# Designing a minibinder against TonB

How does a small protein grip a surface where an exposed β-strand and nonpolar side chains lie among charged ones? It must satisfy backbone hydrogen bonds, cover the greasy patches and accommodate the charges all at once. That is the problem posed by our target, periplasmic binding protein TonB from Rhodospirillales.

The target sequence: MGEGGVSGAGSTAAQGTAEARTGGGTPGERRDYIALIQTWLERHKEYPRRARLRRQEGTVVLRFVIDRQGAVLSHRIERGSGHSALDDEVEKMIRRASPLPAMPPGVAGETLEIAVPVVFALR

The starting binder, 69 residues long: QPSRRKIVYHILNGNFYPFEYDPGIIDYEEVSREFKRELAAQGRVYDPTNAEDIRALVAFLAEVQRRRQ

Computed backbone of the complex, before any changes:
Amino acid sequence: MGEGGVSGAGSTAAQGTAEARTGGGTPGERRDYIALIQTWLERHKEYPRRARLRRQEGTVVLRFVIDRQGAVLSHRIERGSGHSALDDEVEKMIRRASPLPAMPPGVAGETLEIAVPVVFALR
Amino acid sequence: QPSRRKIVYHILNGNFYPFEYDPGIIDYEEVSREFKRELAAQGRVYDPTNAEDIRALVAFLAEVQRRRQ
Repeated sequence: MGEGGVSGAGSTAAQGTAEARTGGGTPGERRDYIALIQTWLERHKEYPRRARLRRQEGTVVLRFVIDRQGAVLSHRIERGSGHSALDDEVEKMIRRASPLPAMPPGVAGETLEIAVPVVFALR
Repeated sequence: QPSRRKIVYHILNGNFYPFEYDPGIIDYEEVSREFKRELAAQGRVYDPTNAEDIRALVAFLAEVQRRRQ
């Protein structure tokens, strides 16, 4: 198994089949940027040692807003995992990840709002 | 005006579900709460990790916006 599923190619293909919608920039540029954001967040995700030892798993749904430079303007946990250690980690993760990669010229808007699940799973 | 429009990207399992709206026409959070109340009336809870729920939310938001334009 790969490192946390960041092989890239599979994610890009799945994005292309689900919902290619316009709303700022070309569909390909948006798809590429969203994939980059997902990879960026995964690189900053850390499994809390306490949670790993207790074998706690779950998904935290994170909602955040970035500006064109990728700076996180606001964030919140839309849905917690049921484990405070995992929820707290996501709060730390988004702060570490800021600034995210800058929005490319082909992605329109002064800000971008994203709702994304952050998955914590053990083998 | 295009500069006032906002986009929310719901991401799930390598896919994304964008919704573009005019905050002068709809309040995203208020309409989302309305959708969630309708699901609750059916005995269901909105699951942001379920693609069908995300699609239904986006469709509901889009329809409310269309009616108010």

Every structure and binding outcome here is computed rather than measured.

At the outset, the binder's first strand pairs with the target's backbone at Glu113 and Ala115, while binder Ile11 and Phe16 rest against the target helix carrying Ile34. Each mutant makes one substitution in the best binder so far, the incumbent, and is compared with it.

## 1. Tyr17 to Phe

Binder Tyr17, in the second strand, has no steady target contact. True or false: Phe here weakens predicted binding.

False; it hardly changes, and the incumbent stays. The pose shifts, but Phe17 finds no lasting partner either. The hydroxyl appears dispensable.

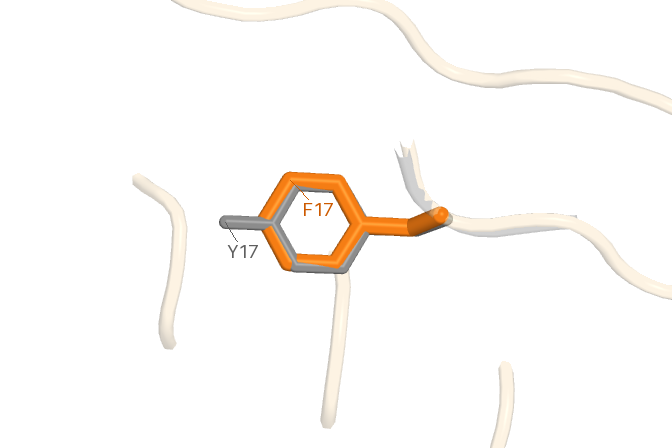
Tyr17 to Phe, with the old binder overlaid on the new pose: old side chain gray, new orange, and no target residue (blue in other close-ups) near enough to draw. Each close-up shows one of several predicted models, with close polar atoms joined by dashes; a bond that most other predictions lack is treated as absent in the text.

## 2. Asn13 to Ser

Binder Asn13 sits in a loop, without a regular partner on the target. Weaker or stronger with Ser?

Weaker, by prediction, so Asn stays. The mutant cannot be placed reliably. Contacts do not explain this, though Asn may help shape the turn between the strands.

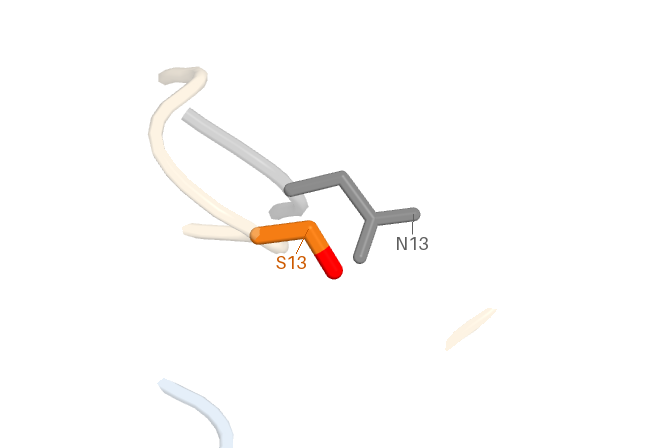
Asn13 to Ser, overlaid on the earlier pose, with no target residue in range.

## 3. Leu12 to Pro

Leu12, in the binder's first strand, grazes target Pro117. Your verdict on Pro?

Highly detrimental in the model, and no trustworthy pose emerges. Proline lacks an amide hydrogen and restricts the backbone, so it probably distorts the pairing strand.

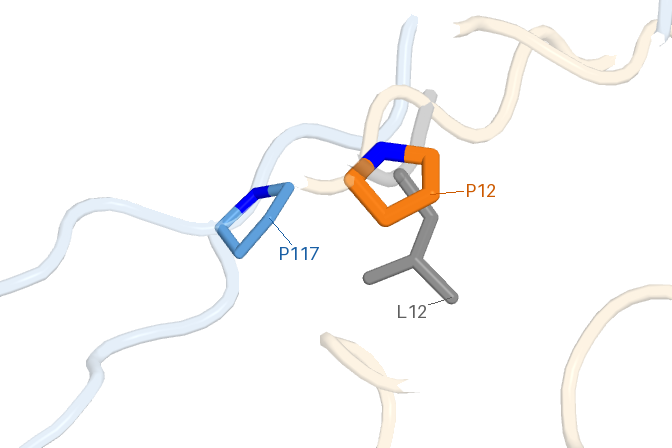
Leu12 to Pro, with target Pro117.

## 4. Arg55 to Asn

Arg55, in the binder's second helix, makes no persistent target contact. Does Asn reduce predicted affinity?

No, it stays about level, and Arg is retained. In a shifted pose, Asn55 brushes target Ala9, while binder Phe16 and Pro18 meet target Glu19. Extra contacts need not bring a gain.

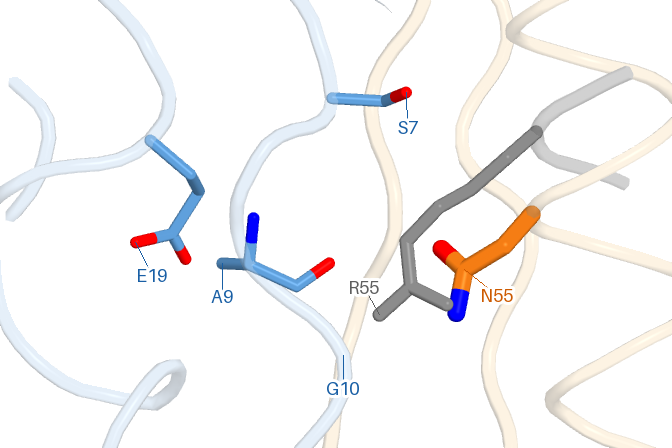
Arg55 to Asn, with target Ser7, Ala9, Gly10 and Glu19.

## 5. Ile7 to Thr

Ile7, in the binder's first strand, forms a backbone hydrogen bond with target Glu113. What does Thr do to predicted affinity?

It raises it, and this mutant becomes the incumbent. The pose adjusts, and Thr7 keeps the hydrogen bond while settling against target Leu112. Thr retains the branching that suits strands, and its smaller, partly polar side chain may fit this spot better.

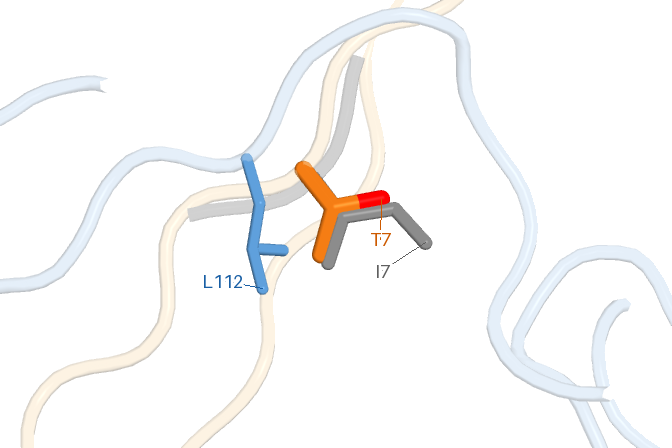
Ile7 to Thr, with target Leu112 and the old binder overlaid on the new pose.

## 6. Tyr17 to Leu

In the incumbent, binder Tyr17 lies against target Gly4. True or false: Leu weakens predicted binding.

True, and greatly. Leu17 has no steady partner, and as the pose moves, binder Phe16 leaves target Arg30, although binder Tyr28 gains contact with target Arg63. Since Phe was tolerated earlier, an aromatic ring seems to matter, perhaps by bracing the strand.

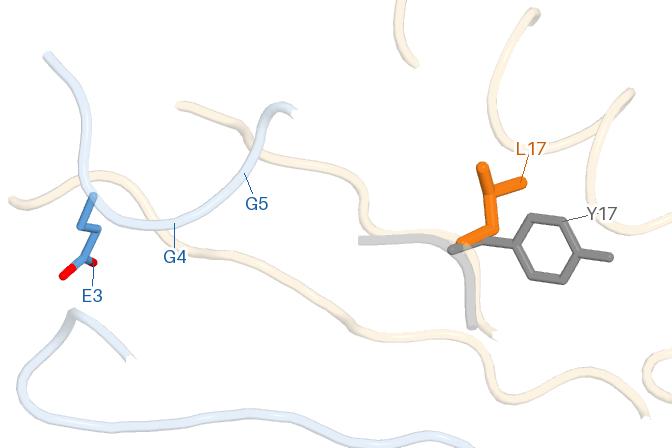
Tyr17 to Leu, with target Glu3, Gly4 and Gly5.

## 7. Leu12 to Val

Binder Leu12 still just reaches target Pro117. Weaker or stronger with Val?

The prediction is weaker, so Leu stays. Val12 loses that touch, though binder Tyr28 now lies against target Arg63 and hydrogen-bonds to it. Val suits strands, so this milder setback than Pro's suggests that Leu's length matters too.

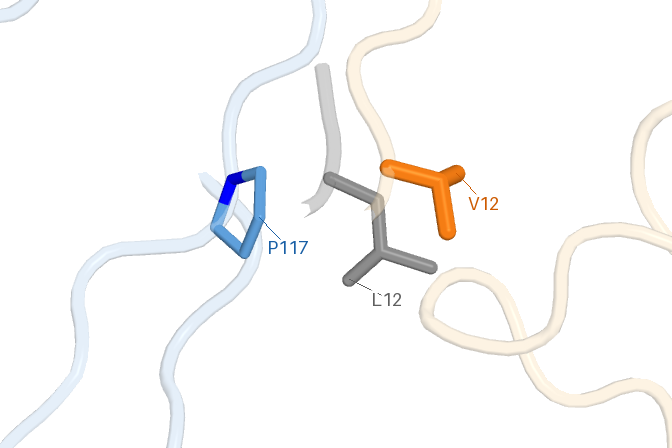
Leu12 to Val, with target Pro117.

## 8. Tyr46 to Leu

Tyr46, in a binder loop, lightly touches target Glu78 and Arg79. The verdict on Leu?

Severely detrimental, the computation says. Leu46 gains a backbone hydrogen bond to target Arg79, and binder Tyr28 meets target Arg63. But the pose shifts, and binder Thr7 loses its hold on target Leu112 and Glu113. The ring may help support the geometry that lets distant patches engage together.

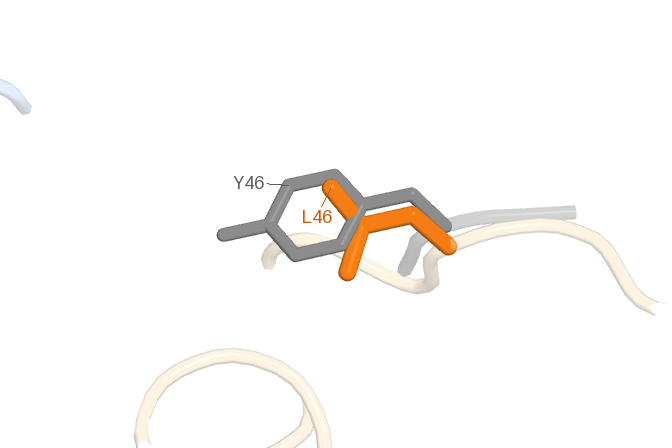
Tyr46 to Leu, with the old binder overlaid on the new pose and no target residue in range.

## 9. Ala51 to Pro

Ala51, in the binder's second helix, has no lasting target contact. Does Pro reduce predicted affinity?

Yes, sharply, leaving no dependable pose. With no contact to lose, the cause is unclear; proline may disturb the start of the helix and the adjoining loop.

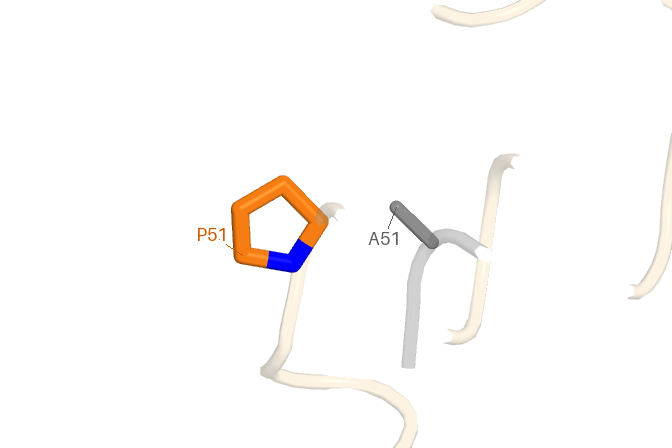
Ala51 to Pro, with no target residue close enough to draw.

## 10. Thr49 to Ile

Thr49, in the binder loop, skims target Thr59 and Val61. Tell me what Ile does to predicted affinity.

It raises it, so Ile49 joins Thr7 in the incumbent. In a shifted pose, it nestles against target Arg79 and Pro117. The larger nonpolar side chain probably covers the proline ring and arginine's hydrocarbon stem better than Thr could.

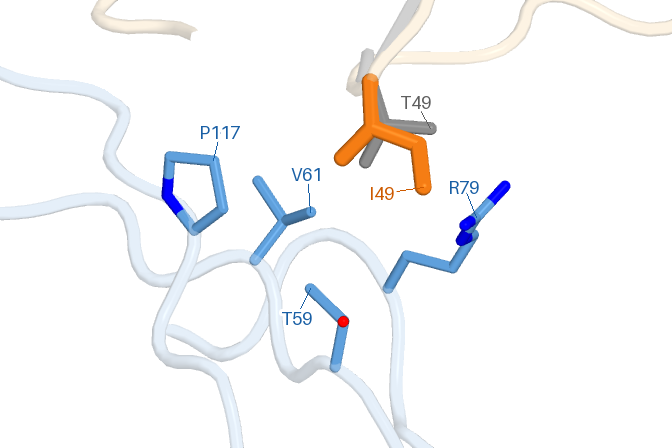
Thr49 to Ile, with target Thr59, Val61, Arg79 and Pro117.

## 11. Thr7 to Val

Binder Thr7 rests on target Leu112 and bonds to the backbone of target Glu113. True or false: Val weakens predicted binding.

True, by a wide margin. Val7 only grazes target Gly24, Leu112 and Glu113, and the shifted pose loses a salt bridge between binder Lys36 and target Glu78. Val nearly matches Thr in shape, so the hydroxyl seems important, though no target partner for it is evident.

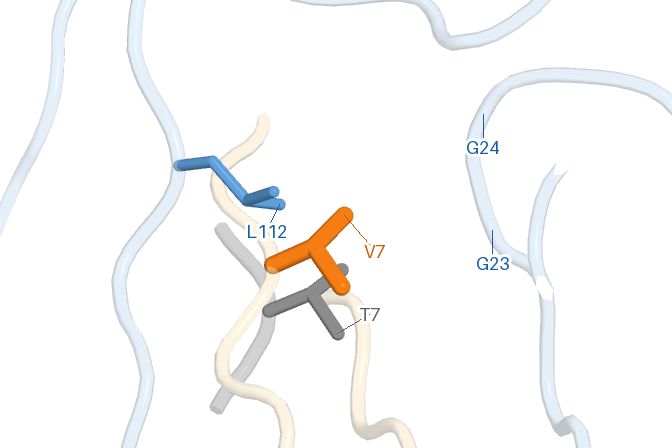
Thr7 to Val, with target Gly23, Gly24 and Leu112.

## 12. Tyr46 to Arg

Binder Tyr46 now brushes only target Glu78. Weaker or stronger with Arg?

Far weaker, as modelled, with no credible placement. Pairing with the glutamate looks attractive, but a flexible, charged chain apparently replaces the ring no better than Leu does.

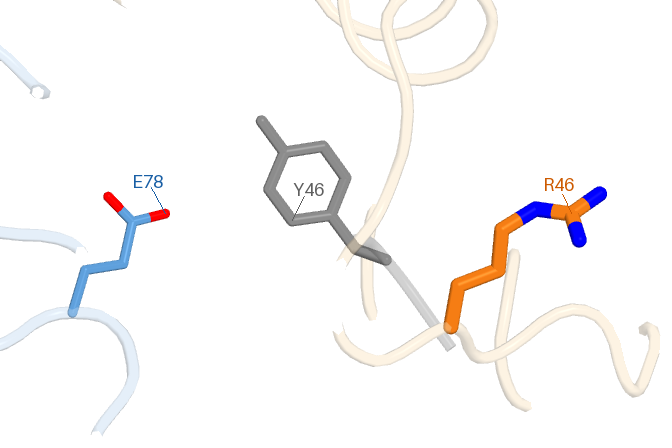
Tyr46 to Arg, overlaid on the earlier pose, with target Glu78.

## 13. Thr7 to Arg

Binder Thr7 holds target Leu112 by packing and target Glu113 through the backbone. Your verdict on Arg?

Strongly detrimental by prediction, and the pose becomes uncertain. Arg is probably too long for this spot, and nearby target arginines may repel it.

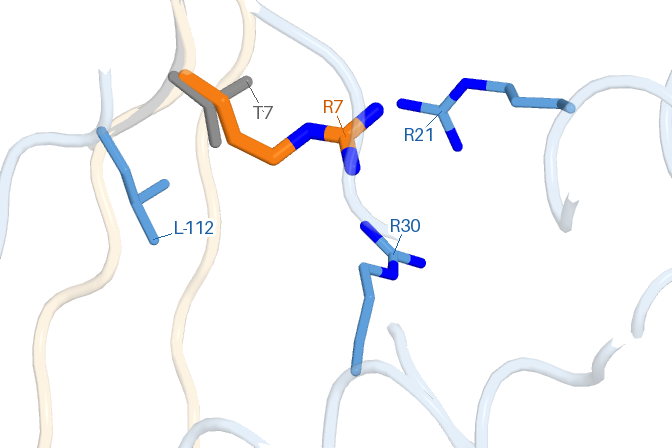
Thr7 to Arg, overlaid on the earlier pose, with target Arg21, Arg30 and Leu112.

## 14. Glu29 to Gly

Glu29, in the binder's first helix, forms a salt bridge with target Arg76 but sits near the like-charged target Glu113. Does Gly reduce predicted affinity?

Yes, heavily. Gly29 has no steady contact, the pose moves, and binder Lys36 and Ile49 part from target Glu78 and Arg79 respectively. Losing the bridge, and perhaps loosening the helix, seems to outweigh any relief from repulsion.

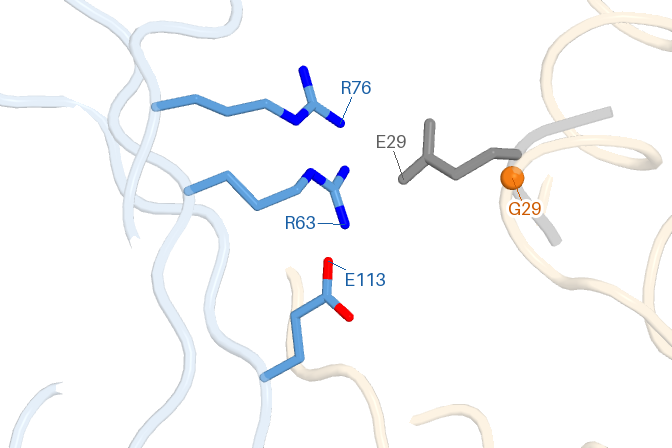
Glu29 to Gly, with target Arg63, Arg76 and Glu113.

## 15. Tyr46 to Asp

Binder Tyr46 makes only glancing contact with target Glu78. What does Asp do to predicted affinity?

It lowers it steeply, and no reliable pose remains. Repulsion from the glutamate may contribute, but nonpolar, positive and negative replacements all fare badly. The likelier common cause is losing Tyr's support for the binder's own shape.

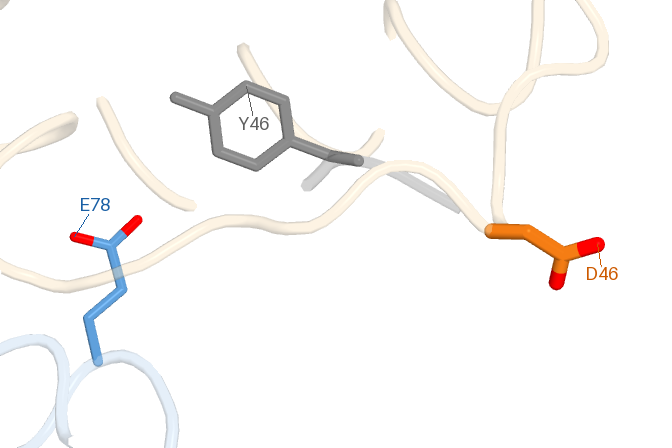
Tyr46 to Asp, overlaid on the earlier pose, with target Glu78.

## 16. Pro18 to Glu

Pro18, in the binder's second strand, lies against target Val6. True or false: Glu weakens predicted binding.

False; it strengthens it, and Glu18 enters the incumbent alongside Thr7 and Ile49. The pose shifts, with Glu18 lying along target Arg30 and forming a salt bridge to it. Complementary charge is the likely benefit, and removing proline may also ease the strand.

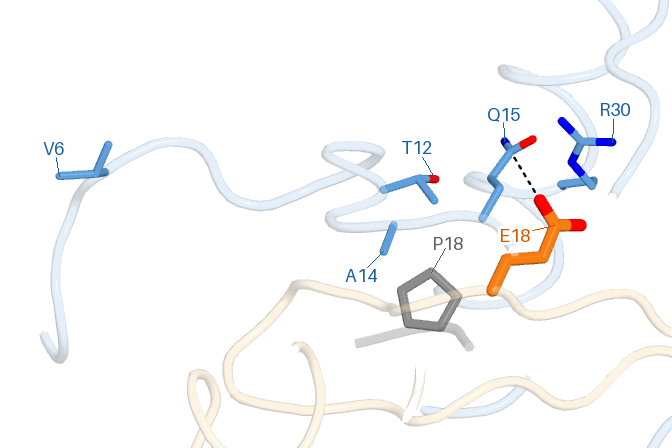
Pro18 to Glu, with target Val6, Thr12, Ala14, Gln15 and Arg30.

## 17. Tyr9 to Arg

Tyr9, in the binder's first strand, presses on target Ile34 and Leu112 and pairs with the target backbone at Glu113 and Ala115. Weaker or stronger with Arg?

Much weaker in the prediction, with no convincing pose. Arg presumably puts charge into a nonpolar patch that the ring covered well.

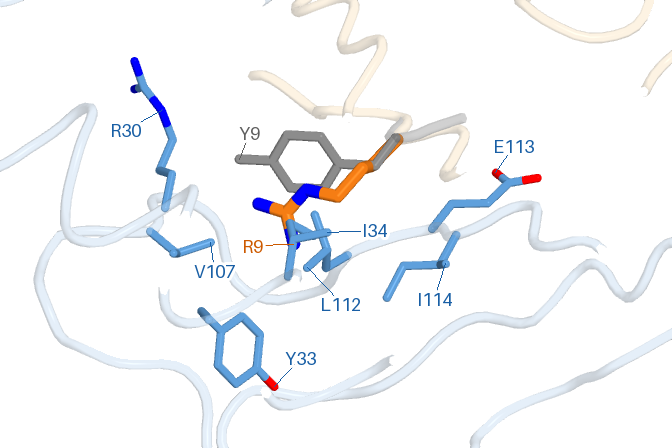
Tyr9 to Arg, overlaid on the earlier pose, with target Arg30, Tyr33, Ile34, Val107, Leu112, Glu113 and Ile114.

## 18. Thr7 to Asn

Binder Thr7 retains its contact with target Leu112 and backbone bond to target Glu113. The verdict on Asn?

Detrimental in the model, though less so than Val or Arg. In a shifted pose, Asn7 keeps the bond but loses the packing. Polarity alone seems insufficient; of the residues tried, only Thr combines it with a compact, branched shape.

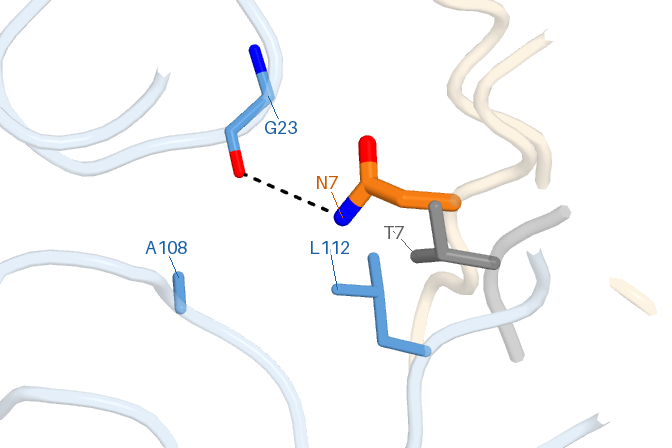
Thr7 to Asn, with target Gly23, Ala108 and Leu112.

## What this target wants

The best design carries Ile7 to Thr, Thr49 to Ile and Pro18 to Glu. It is predicted to bind far better than the start, with a confidently modelled interface.

Its sequence: QPSRRKTVYHILNGNFYEFEYDPGIIDYEEVSREFKRELAAQGRVYDPINAEDIRALVAFLAEVQRRRQ

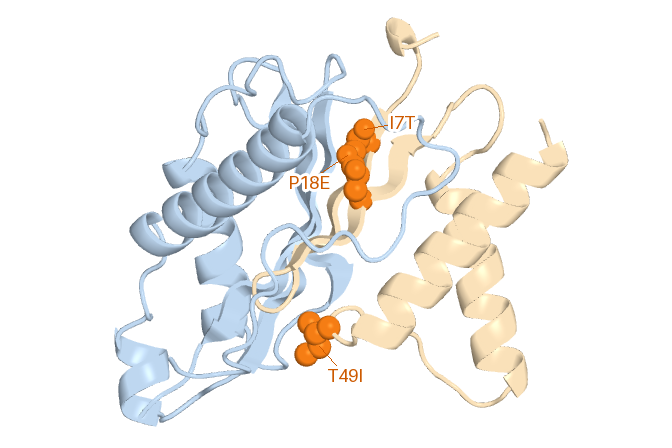
The final complex, with the target pale blue, the binder pale orange and the changed side chains as orange spheres.

The predictions favor a binder strand paired with target Glu113 and Ala115 through positions 7, 9 and 11. Position 7 does best with Thr against target Leu112, and position 9 with its aromatic ring against target Ile34 and Leu112. Binder Ile11 and Phe16, never varied here, add nonpolar cover around target Ile34.

Around this core, the models favor acidic side chains facing arginines: binder Glu18 with target Arg30, and binder Glu29 with target Arg76. In the loop, binder Asp47 bridges to target Arg79 and binder Pro48 rests on target Val61, both untested, while position 49 prefers nonpolar Ile against target Arg79 and Pro117.

The predictions also favor keeping binder Leu12, Asn13, Tyr46 and an aromatic ring at 17, however little they touch the target. They argue against Arg at 7 or 9, Val or Asn at 7, Pro at 12 or 51, and Gly at 29.